Designing a nanobody against a Streptomyces DUF6262 family protein

Target, the DUF6262 family protein: MTSSSQRTAQALRARSQRTEAGLVRIKSVVDQLAKSGAPITVAAVARQADVSRTFLYEHAEARNLVAEAILRARGLRARTDQPSTTRWRRPGVNAHSTPRRP

Starting nanobody, numbered sequentially rather than by an antibody scheme: QVQLQESGGGLVQAGGSLRLSCAASGSNFRFLIIGWYRQAPGKQRELLASIYGKTVMYYADSVKDRFTISRDNAKNTVYLQINSLKPEDTAVYYCNSYDVFSDDPDEQYWGQGTQVTVSS

A model of the two together, with the target as the first chain:
């Protein structure tokens, strides 16, 4: 076993540990957001868990945590605020049909 | 912006099966949370099953032994296999999507629905 192989193995272990730490922070943040009723978005999770959007883009397990929290929060919002299970966006924001009415 | 097209509904006798399809376009399919809902006349819309990536996220207790959600990434399609159908399963079935990367937590898209009618 060469010194180069040992450094590669150590680097992989360090990266795995950072990934696991990021997942722990994400889990904590999504639980906090759900409990408070705050919106759960990738932007909010990345900021509060101190992880990059790229981390969320690259790690399916991280995305699964966020997706689970989004689904749970949508169920909670339906119980708490029945009219909001479907909502309209104002014109000029990301797209689904917004009725054009005063 | 996501476009969803449901298909596969129809008239079936009790005990029968159908496979419903939800074809998605206009967004990165792997980031979509896809859910199947149904709405019977005079009732509220009910979430039945949801999938994200390769992970099934939810089954309603009322259907978990009879319904199976799955996906085909090559076709950008999510399926709902509905077995052992009962007259009370009669409803319009809708698929719904939410992009995990959306900056608006309430942004979601619905298909037009497909009718399932179960005769006794």

All structures and outcomes described here were predicted by a structural model and, though plausible, have not been verified by experiment.

1. The replacement F101I, in the binder's CDR3, ranked worse than the starting design. The phenyl ring had lain against target V42, L56, Y57 and R63, whereas isoleucine reached only Y57. A shorter, branched side chain apparently could not fill this largely hydrophobic site. The starting sequence remained the working design.

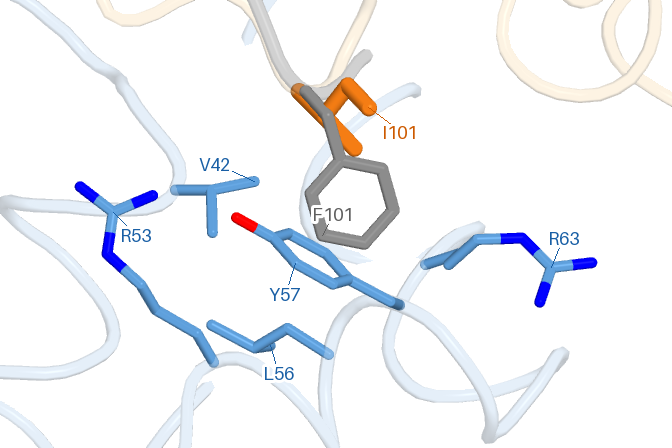
Binder replacement F101I, with the old side chain in gray, the new one in orange, and target V42, R53, L56, Y57 and R63 in blue. Dashes in these pictures mark polar contacts in a single prediction; some don't hold up in repeat predictions, and the text doesn't count them.

2. D103A/Y109S, both in CDR3, ranked about level with the working design and was not kept. Binder D103 had formed a salt bridge with target R53, while alanine only grazed target T41. Position 109 had no stable contact in either form. The contacts did not explain why losing the charge pair cost so little.

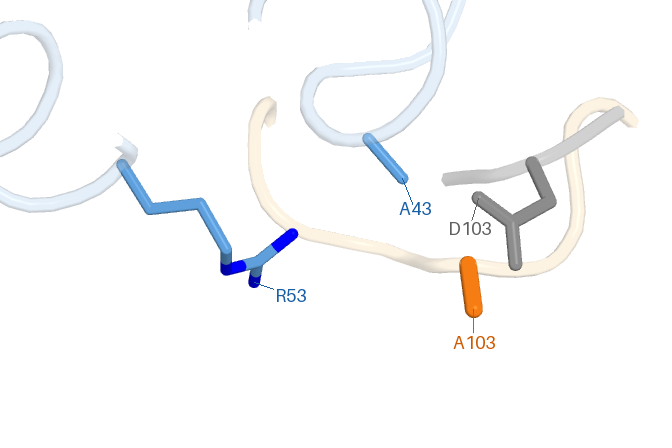
D103A, shown with target A43 and R53.

3. Y52I/D104L, in CDR2 and CDR3, left predicted binding essentially unchanged and was set aside. Binder Y52 had hydrogen-bonded to target R63 and rested against R63, N64 and A67. Isoleucine retained only A67, but the pose shifted and binder T55 gained a hydrogen bond to target N64, possibly in compensation. Position 104 made no lasting contact.

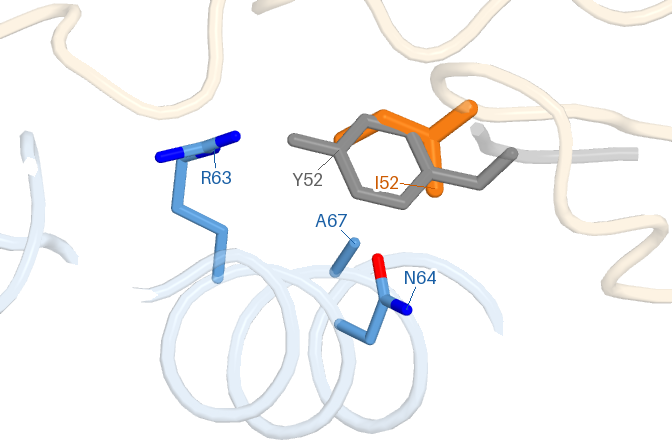
Y52I, shown with target R63, N64 and A67.

4. D104L alone also made no appreciable difference, and the working design stood. The aspartate had no regular partner, and leucine merely brushed target R74. This suggested that Y52I had itself been roughly neutral in the previous candidate.

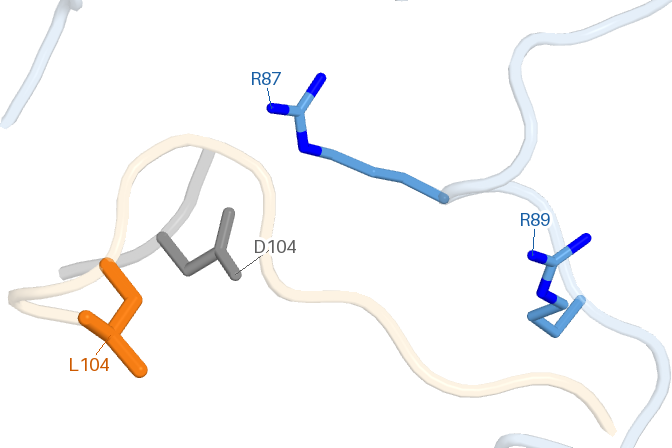
D104L, shown with target R87 and R89.

5. The CDR3 pair D106P/Y109L was strongly disfavored by the calculation. Neither original residue had engaged the target steadily, and the candidate could not be placed on it reliably. Proline restricts the backbone and may have distorted the loop, but its effect could not be separated from that of the leucine.

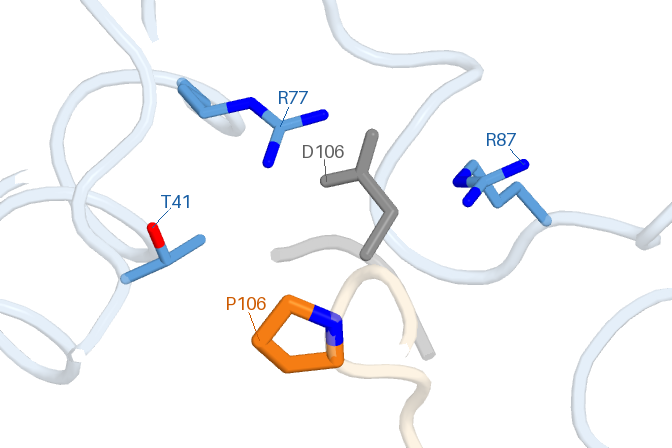
D106P laid onto the working design's pose, with target T41, R77 and R87.

6. Y52S/S102P ranked far worse than the working design. Serine removed the CDR2 ring that had covered target R63, N64 and A67, while proline replaced a CDR3 residue in only glancing contact with target T41. Lost packing or an altered loop could have been responsible, but the modelled pose was too uncertain to show new contacts.

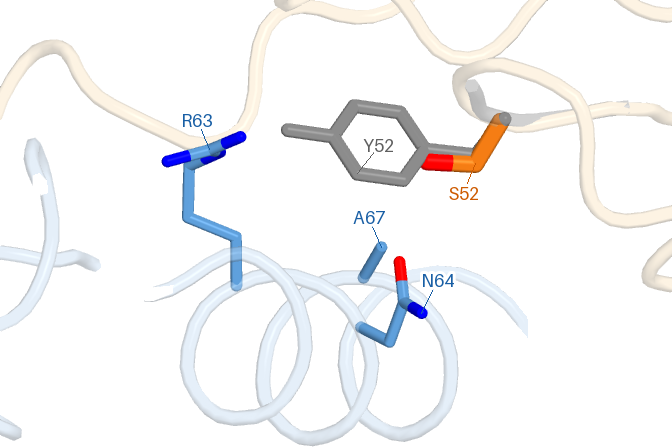
Y52S laid onto the working design's pose, with target R63, N64 and A67.

7. Y98N/F101I, both in CDR3, was predicted to impair binding. Binder Y98 had leaned on target I70 and R74; asparagine hydrogen-bonded to R74 but lost I70, which binder V100 picked up. Binder I101 again touched only target Y57. Since F101I had already ranked worse alone, there was no clear case against Y98N.

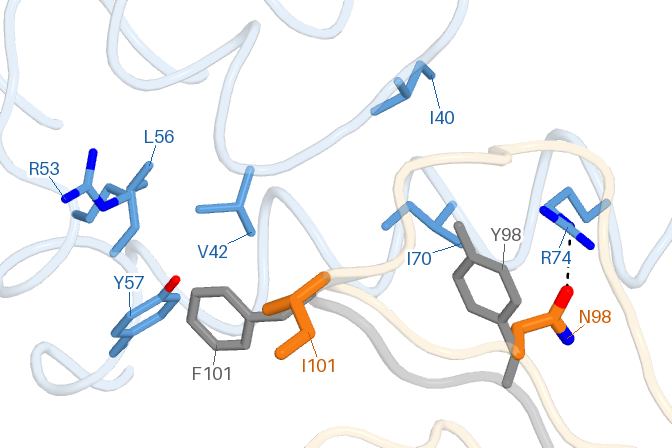
Y98N/F101I, shown with target V42, L56, Y57, I70 and R74.

8. With Y109H, the ranking hardly moved, and the candidate was not adopted. Neither tyrosine nor histidine held a contact with the target, so this CDR3 position seemed to contribute little in this design.

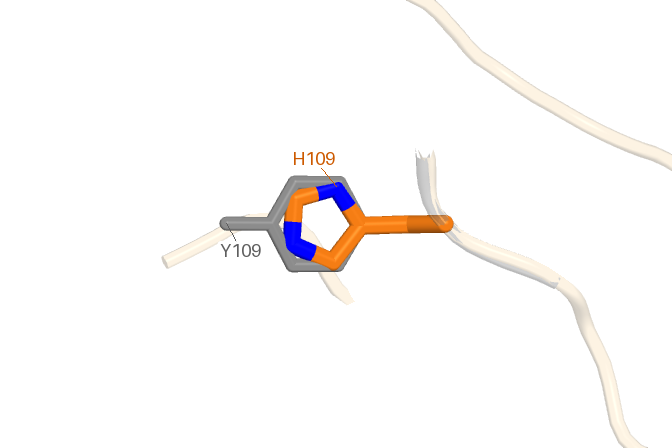
Y109H, with the old binder laid onto the new pose and no target residue near enough to draw.

9. Y52F/Q108N ranked better and became the working design. In CDR2, phenylalanine kept the packing against target R63, N64 and A67 but, lacking a hydroxyl, gave up the hydrogen bond to R63. In CDR3, the shorter N108 stayed against target R74 without the glutamine's hydrogen bond. These contacts did not account for the gain, and neither replacement could be credited alone.

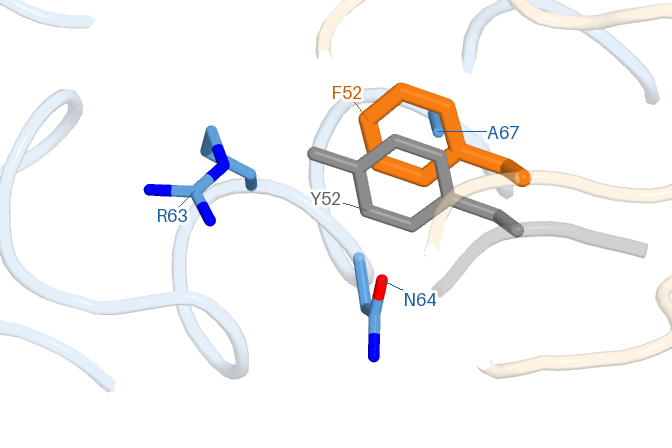
Y52F, shown with target R63, N64 and A67.

10. F52S was expected to reduce affinity relative to the new working design. Serine hydrogen-bonded to target N64 but lost the ring's packing along R63, N64 and A67, and binder I33 slipped off target I70. A small polar group appeared to be a poor exchange for a bulky nonpolar surface on this helix.

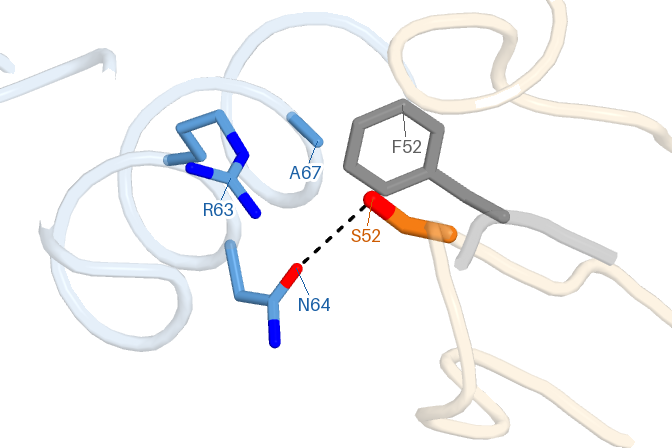
F52S, shown with target R63, N64 and A67.

11. R30E/V100L was predicted to improve binding and was carried forward. In the working design, R30 of CDR1 had sat near the similarly charged target R63, and glutamate turned that pairing into a salt bridge. In CDR3, valine had reached only target A67, whereas the longer leucine also met V42, R63 and V66. The backbone of binder F101 gained a hydrogen bond to target R53 as well. Both charge matching and fuller packing plausibly helped, in unknown proportions.

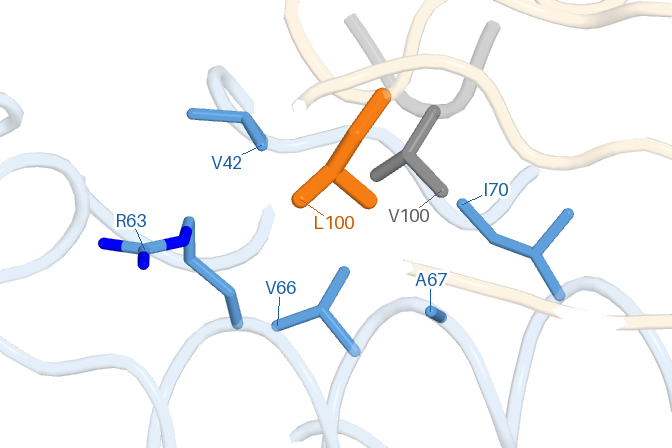
V100L, shown with target V42, R63, V66, A67 and I70.

12. The calculation strongly disfavored F101Y. Tyrosine kept target V42 and Y57 but lost L56, R63 and the backbone hydrogen bond to R53. As the pose shifted, binder D103 lost its salt bridge, and binder I33 and M57 left target L71. The site seemed unable to accommodate even an added hydroxyl.

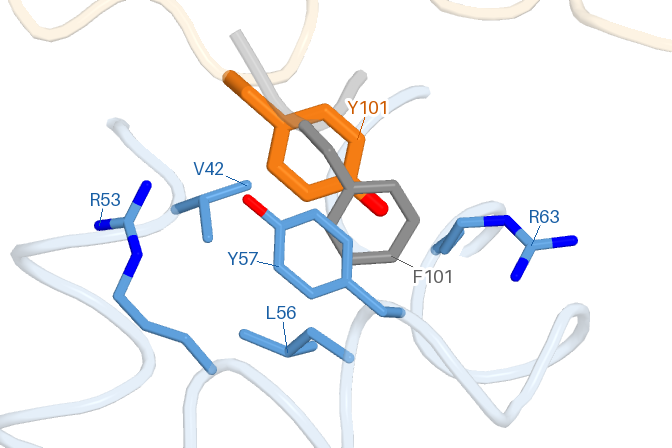
F101Y, shown with target V42, R53, L56, Y57 and R63.

13. F101I, now made in the updated working design, ranked far worse. Isoleucine once more retained only target Y57, and the backbone bond to target R53 disappeared. Binder F31 also parted from target Y57, and binder I33 and M57 from target L71, although binder L47 moved against L71. The phenyl ring probably helped seat the neighboring loops as well as its own.

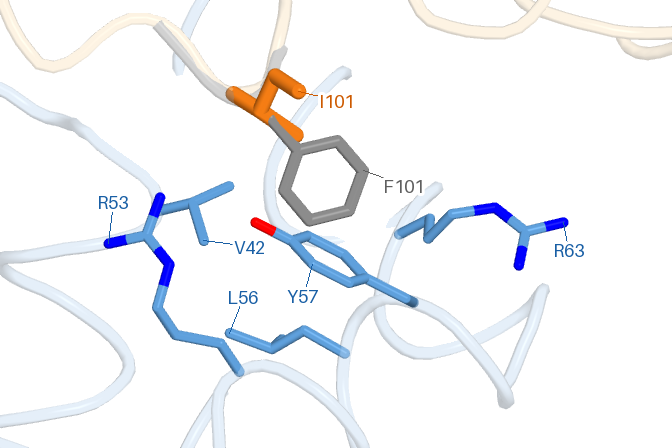
F101I, shown with target V42, R53, L56, Y57 and R63.

14. F52Y/F101T was expected to reduce affinity sharply. Binder Y52 lay against target R63 and A67 but lost N64. The small, polar T101 kept only target Y57 and made no backbone bond to R53. Earlier results made position 101 the likelier cause, though this pair did not isolate it.

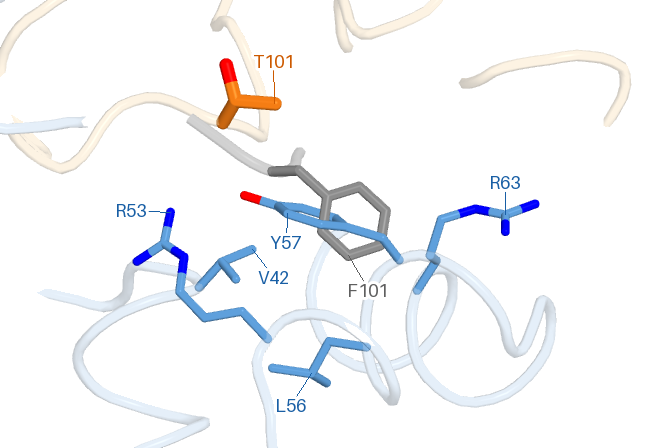
F101T, shown with target V42, R53, L56, Y57 and R63.

15. F52G/D106S was predicted to impair binding severely. Without a side chain, binder G52 scarcely reached target N64 and lost R63 and A67, while S106 gained only a faint contact with target A95. Binder I33 and P105 came away from target I70 and P39, respectively. A new hydrogen bond from binder T55 to target N64 evidently did not offset the losses.

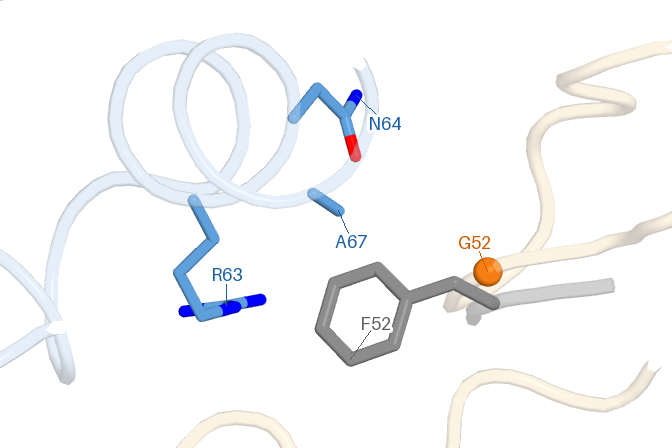
F52G, shown with target R63, N64 and A67.

16. M57I, in CDR2, was favored by the calculation and entered the working design. Methionine had stretched across target N64, E68 and L71, yet isoleucine only skimmed L71. In the shifted pose, binder V56 took over N64 and E68, and the framework residue L47 met target R74. The benefit therefore seemed to come from how the binder resettled, more than from any contact of the isoleucine.

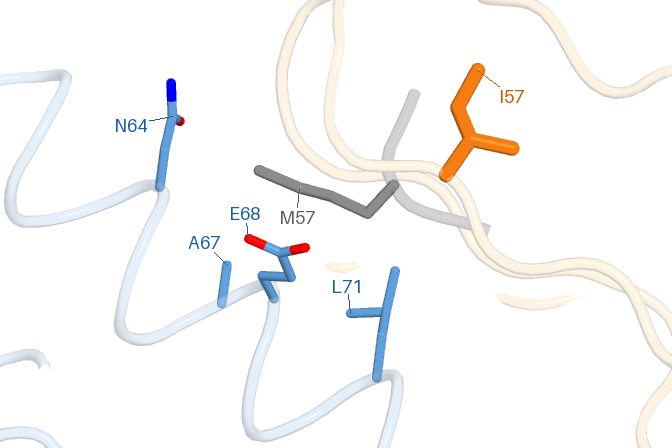
M57I, shown with target N64, A67, E68 and L71.

17. L100N/N108S, both in CDR3, ranked far worse than this working design. Binder N100 hydrogen-bonded to the backbone of target R63 and kept A67, but lost the packing against V42, R63 and V66. Binder N108 had by now formed a hydrogen bond to target R74, which serine did not maintain. An amide likely suited the nonpolar site at 100 poorly, though either replacement could have contributed.

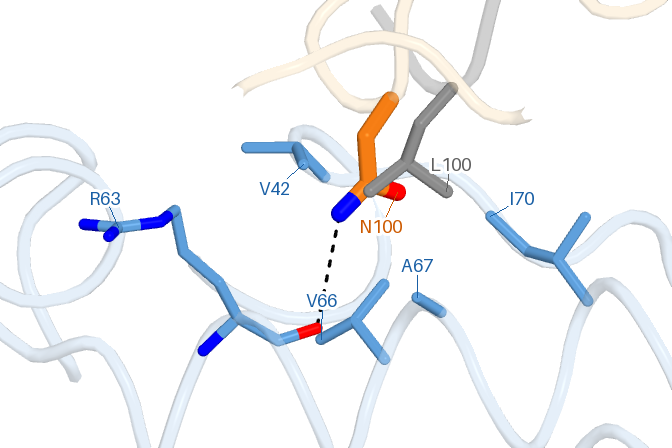
L100N, shown with target V42, R63, V66, A67 and I70.

18. Y58L/E107M was neither favored nor disfavored and was not retained. In CDR2, tyrosine had contacted target L71 and G75, while leucine met L71, R72, L76, R77 and A78. In CDR3, M107 lost a marginal contact with target A95, P105 left target P39 and T41, and N108 lost its bond to target R74. Gains in one loop may have cancelled losses in the other.

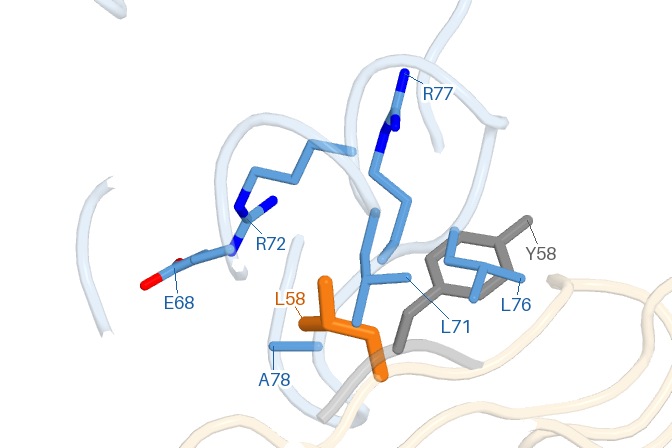
Y58L, with the old binder laid onto the new pose, beside target E68, L71, R72, L76, R77 and A78.

19. F31L/Y98D ranked about the same, leaving the working design in place. In CDR1, leucine preserved the ring's contacts with target Y57 and R63, and in CDR3, aspartate exchanged packing against target R74 for a salt bridge. However, binder E30 lost its salt bridge to target R63, and binder I33 lost target A67 and L71. With other contacts forming in CDR2 and the framework, the changes apparently balanced out.

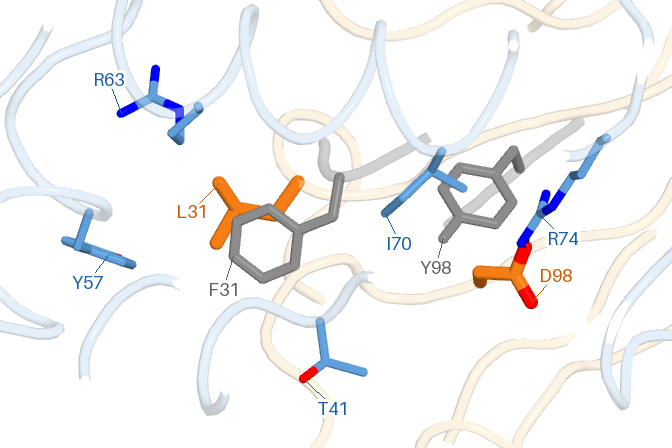
F31L/Y98D, shown with target T41, Y57, R63, I70 and R74.

The best design overall was candidate 16, carrying R30E/Y52F/M57I/V100L/Q108N. It ranked far better than the start, and its interface was predicted with confidence.

Final sequence: QVQLQESGGGLVQAGGSLRLSCAASGSNFEFLIIGWYRQAPGKQRELLASIFGKTVIYYADSVKDRFTISRDNAKNTVYLQINSLKPEDTAVYYCNSYDLFSDDPDENYWGQGTQVTVSS

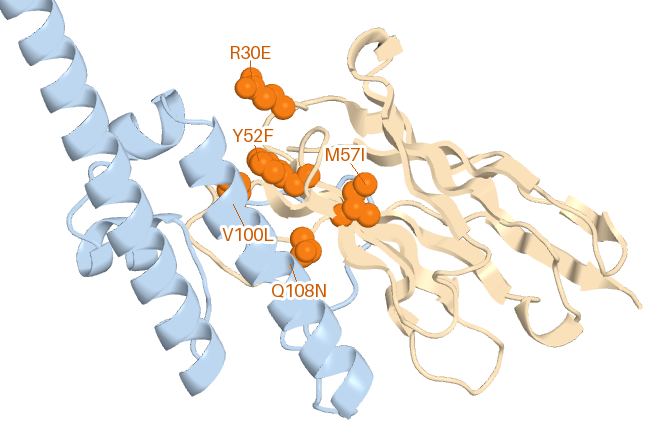
The final complex, with the target in pale blue, the binder in pale orange, and side chains that differ from the start as orange spheres.

The predictions favored a hydrophobic center built on binder positions 100 and 101. Phenylalanine at 101 fitted among target V42, L56, Y57 and R63, and every candidate with isoleucine, threonine or tyrosine there ranked worse. Leucine at 100 covered target V42, R63, V66 and A67 more fully than valine or asparagine. Position 52 called for bulk against the target helix around A67: phenylalanine was retained, tyrosine and isoleucine were tolerated, and candidates with serine or glycine were disfavored.

Around this center, the favored design placed glutamate at 30 opposite target R63 and isoleucine at 57, with binder I33, V56 and Y58 lying along the same helix and Y98 and N108 meeting target R74. Binder positions 103, 104 and 109 accepted some replacements without benefit. The calculations argued against trading central packing for a hydrogen bond and, less certainly, against proline at 102 or 106, each of which was tried only alongside another replacement.